# Notebook: a nanobody against the type III secretion chaperone SycN

The target was SycN, a type III secretion chaperone from Hyphomicrobiales, and the binder was a nanobody.

Target sequence: MAEFAAGAQMVVDAFAASLGLPSKPARDGSYSFAFRQSGVLTLTPGSDGRALISLARKPARPDRTAELKALAAARRDPTTNRFLHAGLATDGSLVFTIGLEAGAFDVPTLDACFHQLVAVHASVA

Starting nanobody: QVQLVESGGALVQPGGSLRLSCAASGFTVPLQVLRWYRQAPGKEREWVAGMNAKHNVESYEDSVKGRFTISRDDARNTVYLQMNSLKPEDTAVYYCNVLQGRDYWGQGTQVTVSS

Predicted structure:
């Protein structure tokens, strides 16, 4: 089972504080942050210092157009060379995910990824 | 000198509403990370709500979702907590917090919900 190393946990704590909320790990080692309008942001530890940052938003009701736009939004960001993944959770949430390489796990990078995830959700709404 | 001064705490019946205010002074830049905490007698201080102005996001502790709303007045450097549908469990001293390089705290304002 992957978990964040102590240095990465300090980054998670600082990032959560910068968003105005506490951090508390789940049993699987991930961290989730729920926002009133922006959805649920999740940081998931991977192997070898890698991580995932995801933003899930559940629509008030199913929206086939938004689902199709989400699939079309999946692409490699040419400025960061990171791939934006798109998915549909079993509860109907649209989920966008960015994979972070080892060494990229810092507050400025997490902050930039959060901005990107919020923007892509807005673009498909 | 940095100061945070809370006001608006009162005794109110269950189901009532209150609006807490937190006037911030002495900060040289606009406030970005704003939070409310509360502490009931004999308990640890707990986070209630927070917002980040840069990302324009807000979040709430589960027991207050849908009842409490955090907001701010940019021009006045004032933070608010609108509390609706108040319950006896909400009885506590409420503290305003600003994170700007370090944590800054107010003195607190008492909210008592009792029939």
């Amino acid at each position: 089972m992957a978990e964040f190393a102590a240095g990465a946990q300090m980054v998670v704590d600082a990032f959560a504080a910068s968003l105005g909320l506490p951090s508390k790990p789940a049993r699987d080692g991930s961290y989730s942050f729920a926002f009133r309008q922006s959805g649920v942001l999740t940081l998931t530890p991977g192997s070898d210092g890698r991580a995932l940052i995801s933003l899930a938003r559940k629509p008030a009701r199913p929206d086939r157009t938004a689902e199709l736009k989400a699939l079309a939004a999946a692409r490699r960001d040419p400025t960061t060379n990171r791939f934006l993944h798109a998915g549909l959770a079993t509860d109907g949430s649209l989920v966008f995910t960015i994979g972070l390489e080892a060494g990229a796990f810092d507050v400025p990078t997490l902050d930039a990824c959060f901005h990107q995830l919020v923007a892509v959700h807005a673009s498909v709404a | 000198q940095v100061q945070l001064v809370e006001s608006g705490g009162a005794l109110v019946q269950p189901g009532g509403s209150l609006r807490l205010s937190c006037a911030a002074s002495g900060f040289t830049v606009p406030l970005q990370v704003l939070r409310w905490y509360r502490q009931a007698p004999g308990k640890e201080r707990e986070w209630v709500a927070g917002m980040n102005a840069k990302h324009n996001v807000e979040s709430y502790e589960d027991s207050v979702k849908g009842r409490f709303t955090i907001s701010r007045d940019d021009a006045r450097n004032t933070v608010y907590l609108q509390m609706n549908s108040l319950k006896p469990e909400d009885t506590a001293v409420y503290y305003c917090n600003v994170l700007q390089g370090r944590d800054y705290w107010g003195q607190g304002t008492q909210v008592t919900v009792s029939s």

Every structure and binding outcome below was computed, not measured at the bench. Residues are numbered sequentially along each chain.

## Round 1: Arg35His and Asn52Asp

The starting design was the first incumbent. Two mutations were made together. In CDR1, Arg35 lay against the target's Gly20. In CDR2, the Asn52 side chain hydrogen-bonded to the backbone of the target's Ser18 and rested on its Leu19.

Benchmarked against the incumbent, the double variant was predicted to rank far lower for binding, so the incumbent stayed. The model found no placement it could trust, leaving no new contacts to read. One mutation removed most of a positive charge and the other added a negative one; either change, or both, may have hurt.

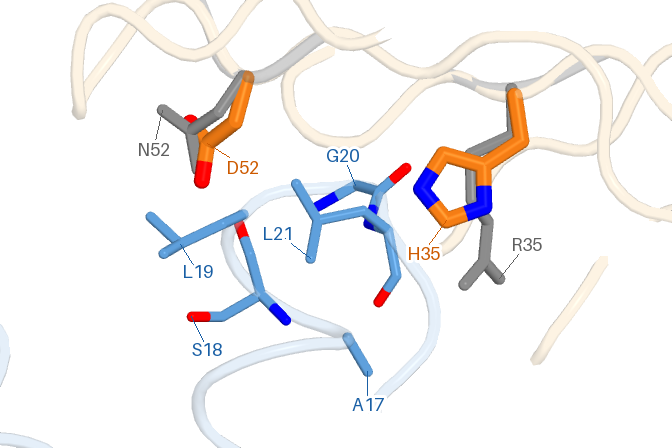
Arg35His and Asn52Asp near target residues Ala17 to Leu21, with old side chains gray, new ones orange and the target blue, the variant laid onto the earlier pose. In every panel, a dashed line is a polar contact in that particular model; the discussion ignores those that don't recur across predictions.

## Round 2: Val57Ile

Val57, in CDR2, packed against two aromatic target residues, Phe35 and Phe114. The mutation to Ile added a single methyl group.

Predicted binding strength for the Val57Ile variant seemed far lower than for the incumbent, which was kept. No reliable pose emerged. The likeliest reading is that the space beside the two phenylalanines was already well filled by Val, with little room for extra bulk.

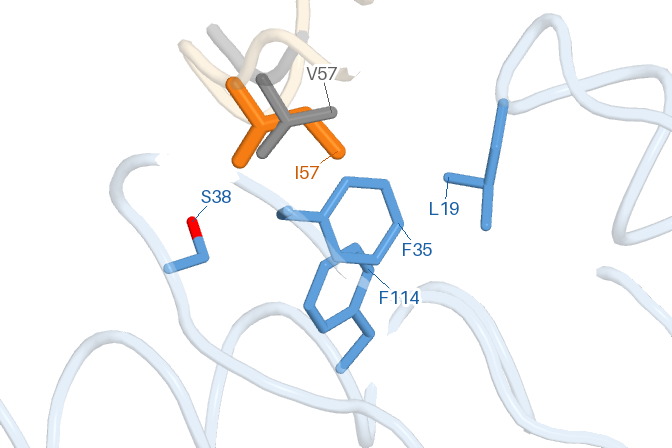
Val57Ile beside target residues Leu19, Phe35, Ser38 and Phe114.

## Round 3: Asn52Ser

This round returned to position 52 alone, where Asn52 still hydrogen-bonded to the backbone of the target's Ser18 and touched Leu19. Ser is smaller but also polar.

The Asn52Ser variant was predicted to gain affinity for the target, and it became the new incumbent. Ser52 kept both the hydrogen bond and the packing on Leu19. Since the listed contacts were unchanged, they do not explain the gain; a more compact side chain may simply have suited the site.

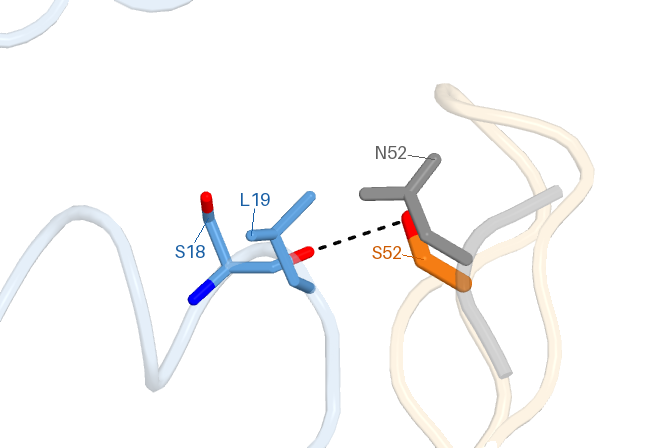
Asn52Ser next to target residues Ser18 and Leu19.

## Round 4: Ser52Tyr and Ser59Ala

Both mutations fell in CDR2. Ser52 held the hydrogen bond to the target's Ser18 backbone and packed on Leu19, while Ser59 rested against the target's Phe35.

Benchmarked against the incumbent, the Ser52Tyr and Ser59Ala variant was expected to rank far lower for binding, and it was dropped. Its pose was too uncertain to interpret. The large Tyr ring is a plausible culprit at a site that had just accepted a smaller residue, but this pair alone could not separate the two mutations.

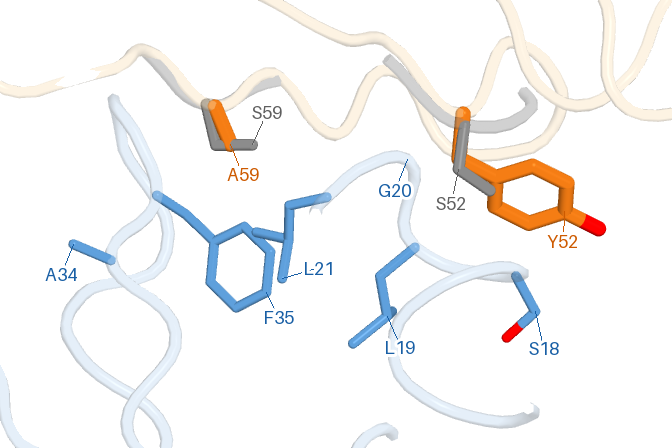
Ser52Tyr and Ser59Ala around target residues Ser18 to Leu21, Ala34 and Phe35, the variant laid onto the earlier pose.

## Round 5: Val33Pro and Val57Gln

Val33, in CDR1, packed on the target's Ser18. Val57 sat against Phe35 and Phe114, as before. One mutation brought in a rigid Pro, the other a polar Gln.

Modelled binding strength for the double variant seemed far lower than for the incumbent, which remained in place. Pro33 touched the target's Ala17 and Ser18, and Gln57 kept both phenylalanines while adding a hydrogen bond to Ser38. Elsewhere, however, Ser52 lost its hydrogen bond to the Ser18 backbone, and His55 lost its hydrogen bond to Asp111 and its packing on Leu19, gaining only contact with His115. Those losses probably outweighed the gains, though which mutation caused them is unclear.

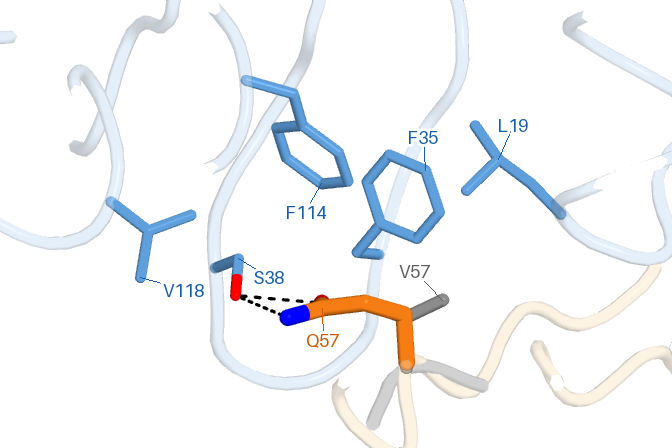
Val57Gln among target residues Leu19, Phe35, Ser38, Phe114 and Val118.

## Round 6: Ser59Ala

Here Ser59Ala was tested by itself. Ser59 packed on the target's Phe35, and the mutation removed its hydroxyl group.

The Ser59Ala variant was predicted to keep roughly the affinity of the incumbent, which was not replaced. Ala59 still lay against Phe35 and also reached the target's Leu21. The hydroxyl had made no listed hydrogen bond to the target, which may be why its removal cost so little.

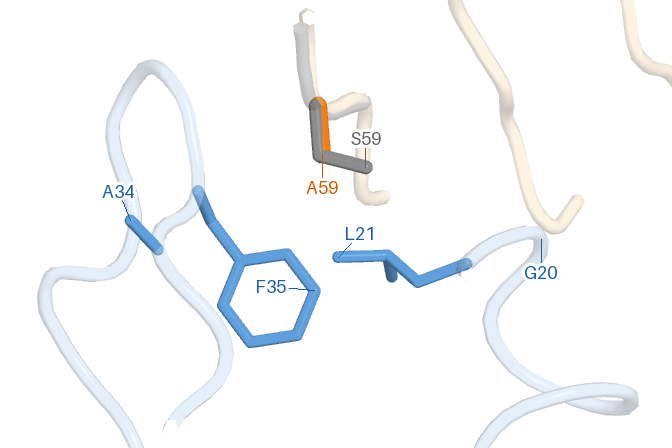
Ser59Ala near target residues Gly20, Leu21, Ala34 and Phe35.

## Round 7: His55Tyr

His55, in CDR2, packed on the target's Ser18, Leu19 and Phe114 and hydrogen-bonded to Asp111. Tyr is a larger aromatic residue that can also form hydrogen bonds.

Benchmarked against the incumbent, the His55Tyr variant was predicted to rank about equally for binding, so the incumbent stood. Tyr55 kept the hydrogen bond and all the earlier packing, and added contact with Asp111 and His115. Both residues offer an aromatic ring and a polar group, which probably explains the near tie.

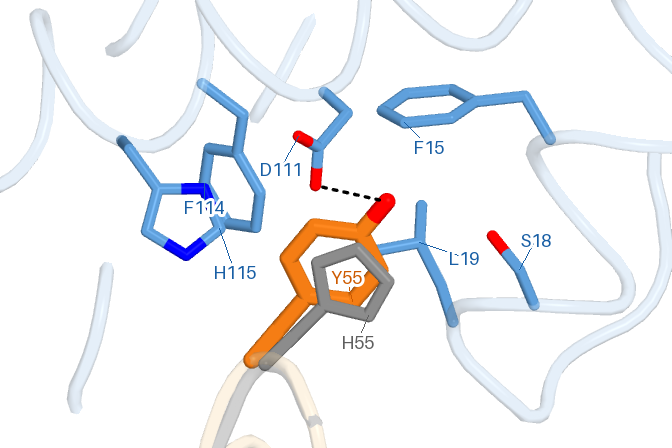
His55Tyr among target residues Phe15, Ser18, Leu19, Asp111, Phe114 and His115.

## Round 8: Glu58Asp

Glu58, in CDR2, formed a salt bridge with the target's Arg36, packed on it, and paired with it backbone to backbone. Asp carries the same negative charge on a shorter side chain.

Predicted binding strength for the Glu58Asp variant seemed higher than for the incumbent, and the mutation was carried forward. Asp58 preserved all three interactions with Arg36. Next to it, Ser59 gave up its packing on Phe35 but gained a hydrogen bond to the backbone of the target's Ala34. That new bond may account for part of the improvement.

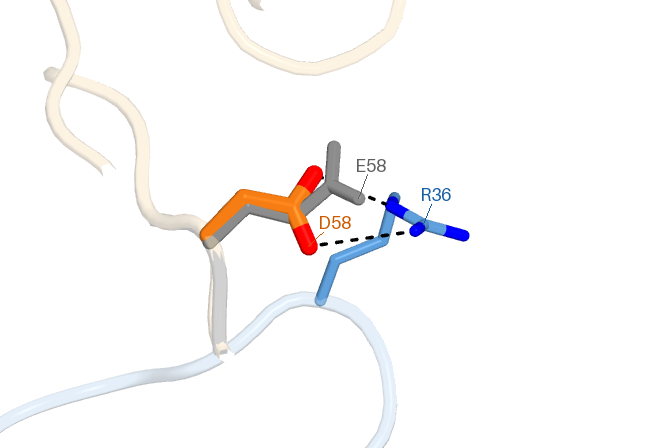
Glu58Asp facing target residue Arg36.

## Round 9: Ser52Leu and Val57Ile

Ser52 still hydrogen-bonded to the Ser18 backbone and packed on the target's Leu19; Val57 still packed on Phe35 and Phe114. Both mutations introduced larger, nonpolar side chains.

The Ser52Leu and Val57Ile variant was predicted to lose a great deal of affinity for the target, and the incumbent was retained. No dependable pose came out. Val57Ile had fared just as badly alone, so it may have been enough to cause the loss; the part played by Leu52 stayed open.

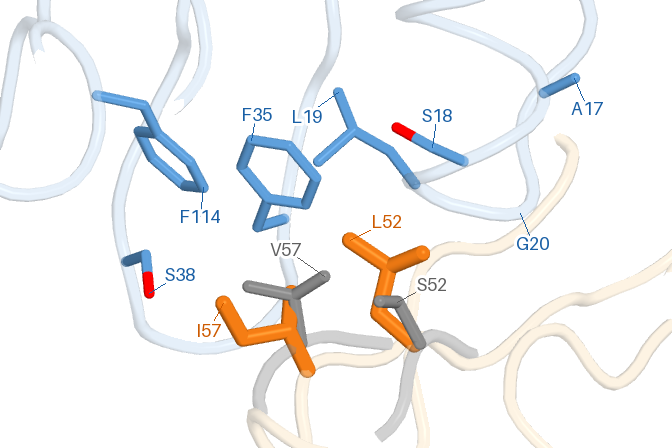
Val57Ile and Ser52Leu around target residues Ala17 to Gly20, Phe35, Ser38 and Phe114, the variant laid onto the earlier pose.

## Round 10: Met51Phe

Met51, in CDR2, made only marginal contact with the target's Leu19 and Gly20. Phe replaced a flexible nonpolar chain with an aromatic one.

Benchmarked against the incumbent, the Met51Phe variant was expected to rank about the same for binding, and the incumbent was kept. Phe51 grazed the same two residues. With so little contact before or after, the position probably had little influence.

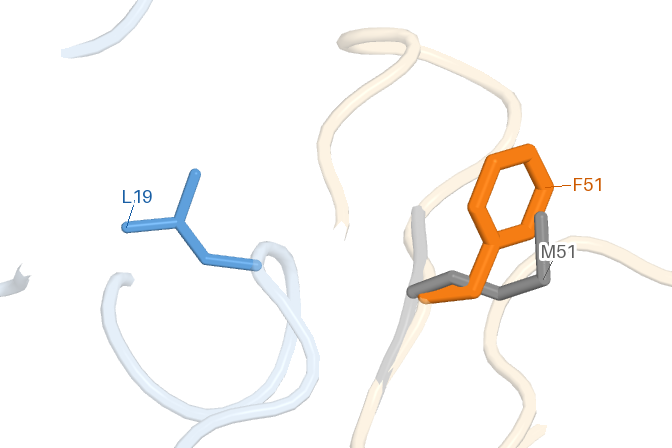
Met51Phe near target residue Leu19.

## Round 11: Gly50Lys and Ser52Leu

Gly50, in CDR2, brushed the target's Gly20, while Ser52 kept its hydrogen bond to the Ser18 backbone and its packing on Leu19. The mutations put a long, charged chain at 50 and a bulky nonpolar one at 52.

Computed binding strength for the double variant seemed far lower than for the incumbent, which held its place. Again the model gave no trustworthy pose. Both mutations added considerable bulk close to the target, and either could have been responsible.

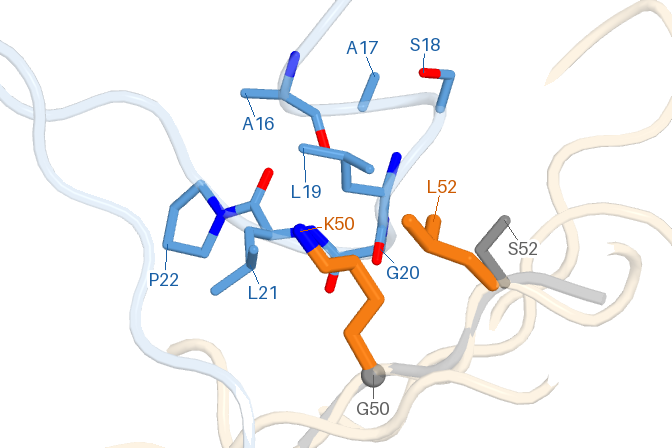
Ser52Leu and Gly50Lys near target residues Ala16 to Pro22, the variant laid onto the earlier pose.

## Round 12: Ser52Ala and Ala53Ser

Ser52 made the familiar hydrogen bond to the Ser18 backbone and packed on the target's Leu19. Its neighbor Ala53 had no steady contact with the target. The pair of mutations moved the hydroxyl group one position along.

The Ser52Ala and Ala53Ser variant was predicted to gain affinity for the target, and it became the new incumbent. Ala52 lost the hydrogen bond but still packed on Leu19, and Ser53 made no steady contact. Lys54, however, now hydrogen-bonded to the target's Ser18 and packed on Ser18 and Leu19. These contacts may have more than repaid the lost bond, though the credit cannot be divided between the two mutations.

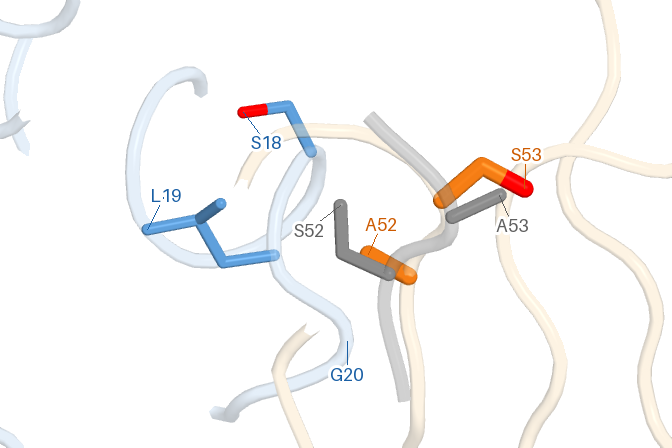
Ser52Ala and Ala53Ser beside target residues Ser18, Leu19 and Gly20.

## Round 13: Ala52Tyr and Leu99Ile

Ala52 packed on the target's Leu19, and Leu99, in CDR3, packed on Ala17. The mutations placed a large aromatic residue at 52 and a differently branched nonpolar one at 99.

Benchmarked against the incumbent, the Ala52Tyr and Leu99Ile variant was predicted to rank far lower for binding and was set aside. Its pose could not be relied on. Tyr52 had now appeared in two poor pairs, which makes its size suspect without proving the point.

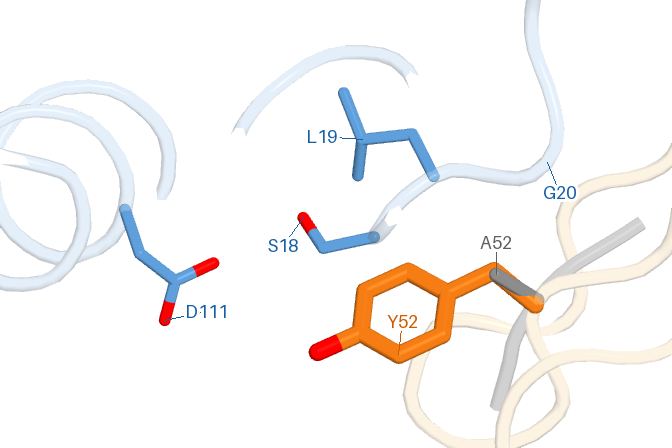
Ala52Tyr near target residues Ser18, Leu19, Gly20 and Asp111.

## Round 14: Gly50Leu

Gly50 had only slight contact with the target's Gly20. This single mutation gave it a sizeable nonpolar side chain.

Predicted binding strength for the Gly50Leu variant seemed far lower than for the incumbent, which stayed. No convincing pose was found. There was probably no room for a side chain of this size where Gly50 passed the target.

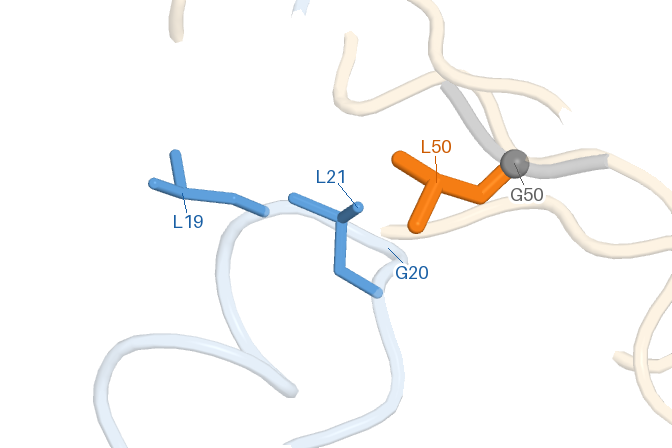
Gly50Leu near target residues Leu19, Gly20 and Leu21, the variant laid onto the earlier pose.

## Round 15: Ala52Leu

Ala52 packed on the target's Leu19. Mutation to Leu, this time alone, offered more nonpolar surface at the same spot.

The Ala52Leu variant was predicted to lose much of its affinity for the target, and the incumbent was kept. The pose was not dependable. Leu is about as large as the original Asn52 but cannot form its hydrogen bond, so bulk without that compensation may be what the site resists.

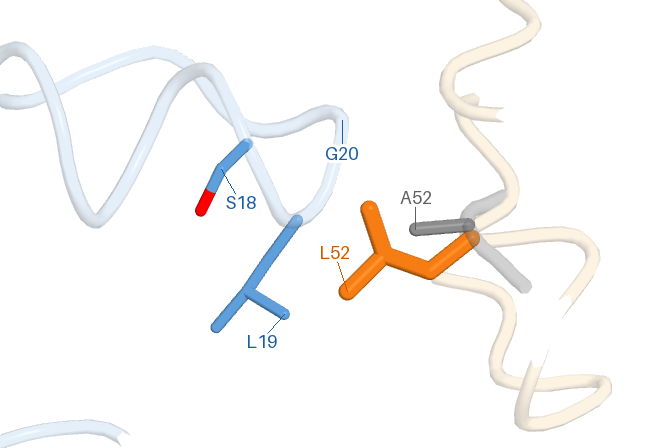
Ala52Leu near target residues Ser18, Leu19 and Gly20, the variant laid onto the earlier pose.

## Round 16: Leu99Phe

Leu99, in CDR3, packed on the target's Ala17. Phe is larger and aromatic.

Benchmarked against the incumbent, the Leu99Phe variant was predicted to rank about equally for binding, so the incumbent was not replaced. Phe99 met Ala17 only lightly, but Arg35 gained a hydrogen bond to the Ala17 backbone. The two changes may have offset each other.

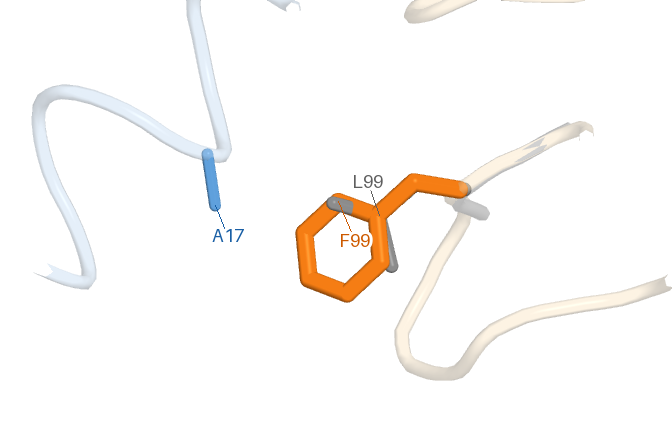
Leu99Phe beside target residue Ala17.

## The best design

The best design was the incumbent set in round 12. It differed from the starting nanobody by Asn52Ala, Ala53Ser and Glu58Asp, and was predicted to bind far better.

Final nanobody: QVQLVESGGALVQPGGSLRLSCAASGFTVPLQVLRWYRQAPGKEREWVAGMASKHNVDSYEDSVKGRFTISRDDARNTVYLQMNSLKPEDTAVYYCNVLQGRDYWGQGTQVTVSS

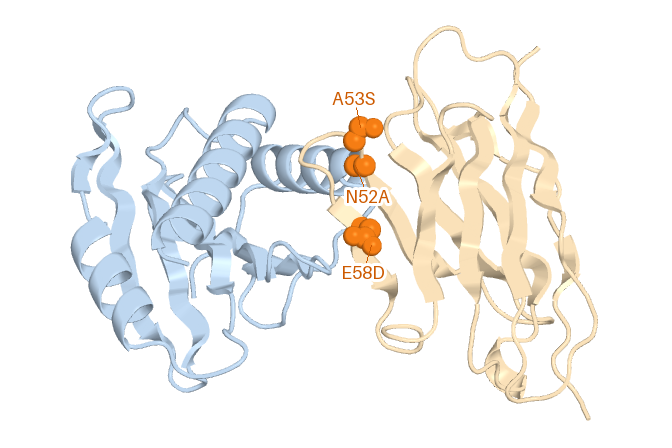
The whole final complex, with the target pale blue, the binder pale orange and the side chains that differ from the start shown as orange spheres.

## What this target wants from a binder

The predictions favored a CDR2-centered interface. At binder position 52, a small residue did best: Ser improved on Asn, and Ala improved further when paired with Ser53. Leu failed there alone, and Tyr failed in both of its pairs. Position 50 favored Gly, since Leu failed alone and Lys failed in a pair.

Position 57 favored Val against the target's Phe35 and Phe114. Ile failed alone, while Gln was tried only alongside Val33Pro. Position 58 called for a negative charge to meet the target's Arg36, with Asp preferred over Glu. In the final model, Lys54 supplied the opposite charge, forming a salt bridge with the target's Asp111.

Position 55 accepted His or Tyr, both able to hydrogen-bond to Asp111 and pack nearby. Positions 51, 59 and 99 tolerated Phe, Ala and Phe respectively, although Ser59 was replaced only before Asp58 arrived and its new hydrogen bond to Ala34 formed. Arg35 and Val33 were changed only in failing pairs, so keeping them is the cautious choice, not a proven need.

Above all, the predictions advise against adding bulk at positions 50, 52 and 57, and favor keeping the charge pairing with Arg36.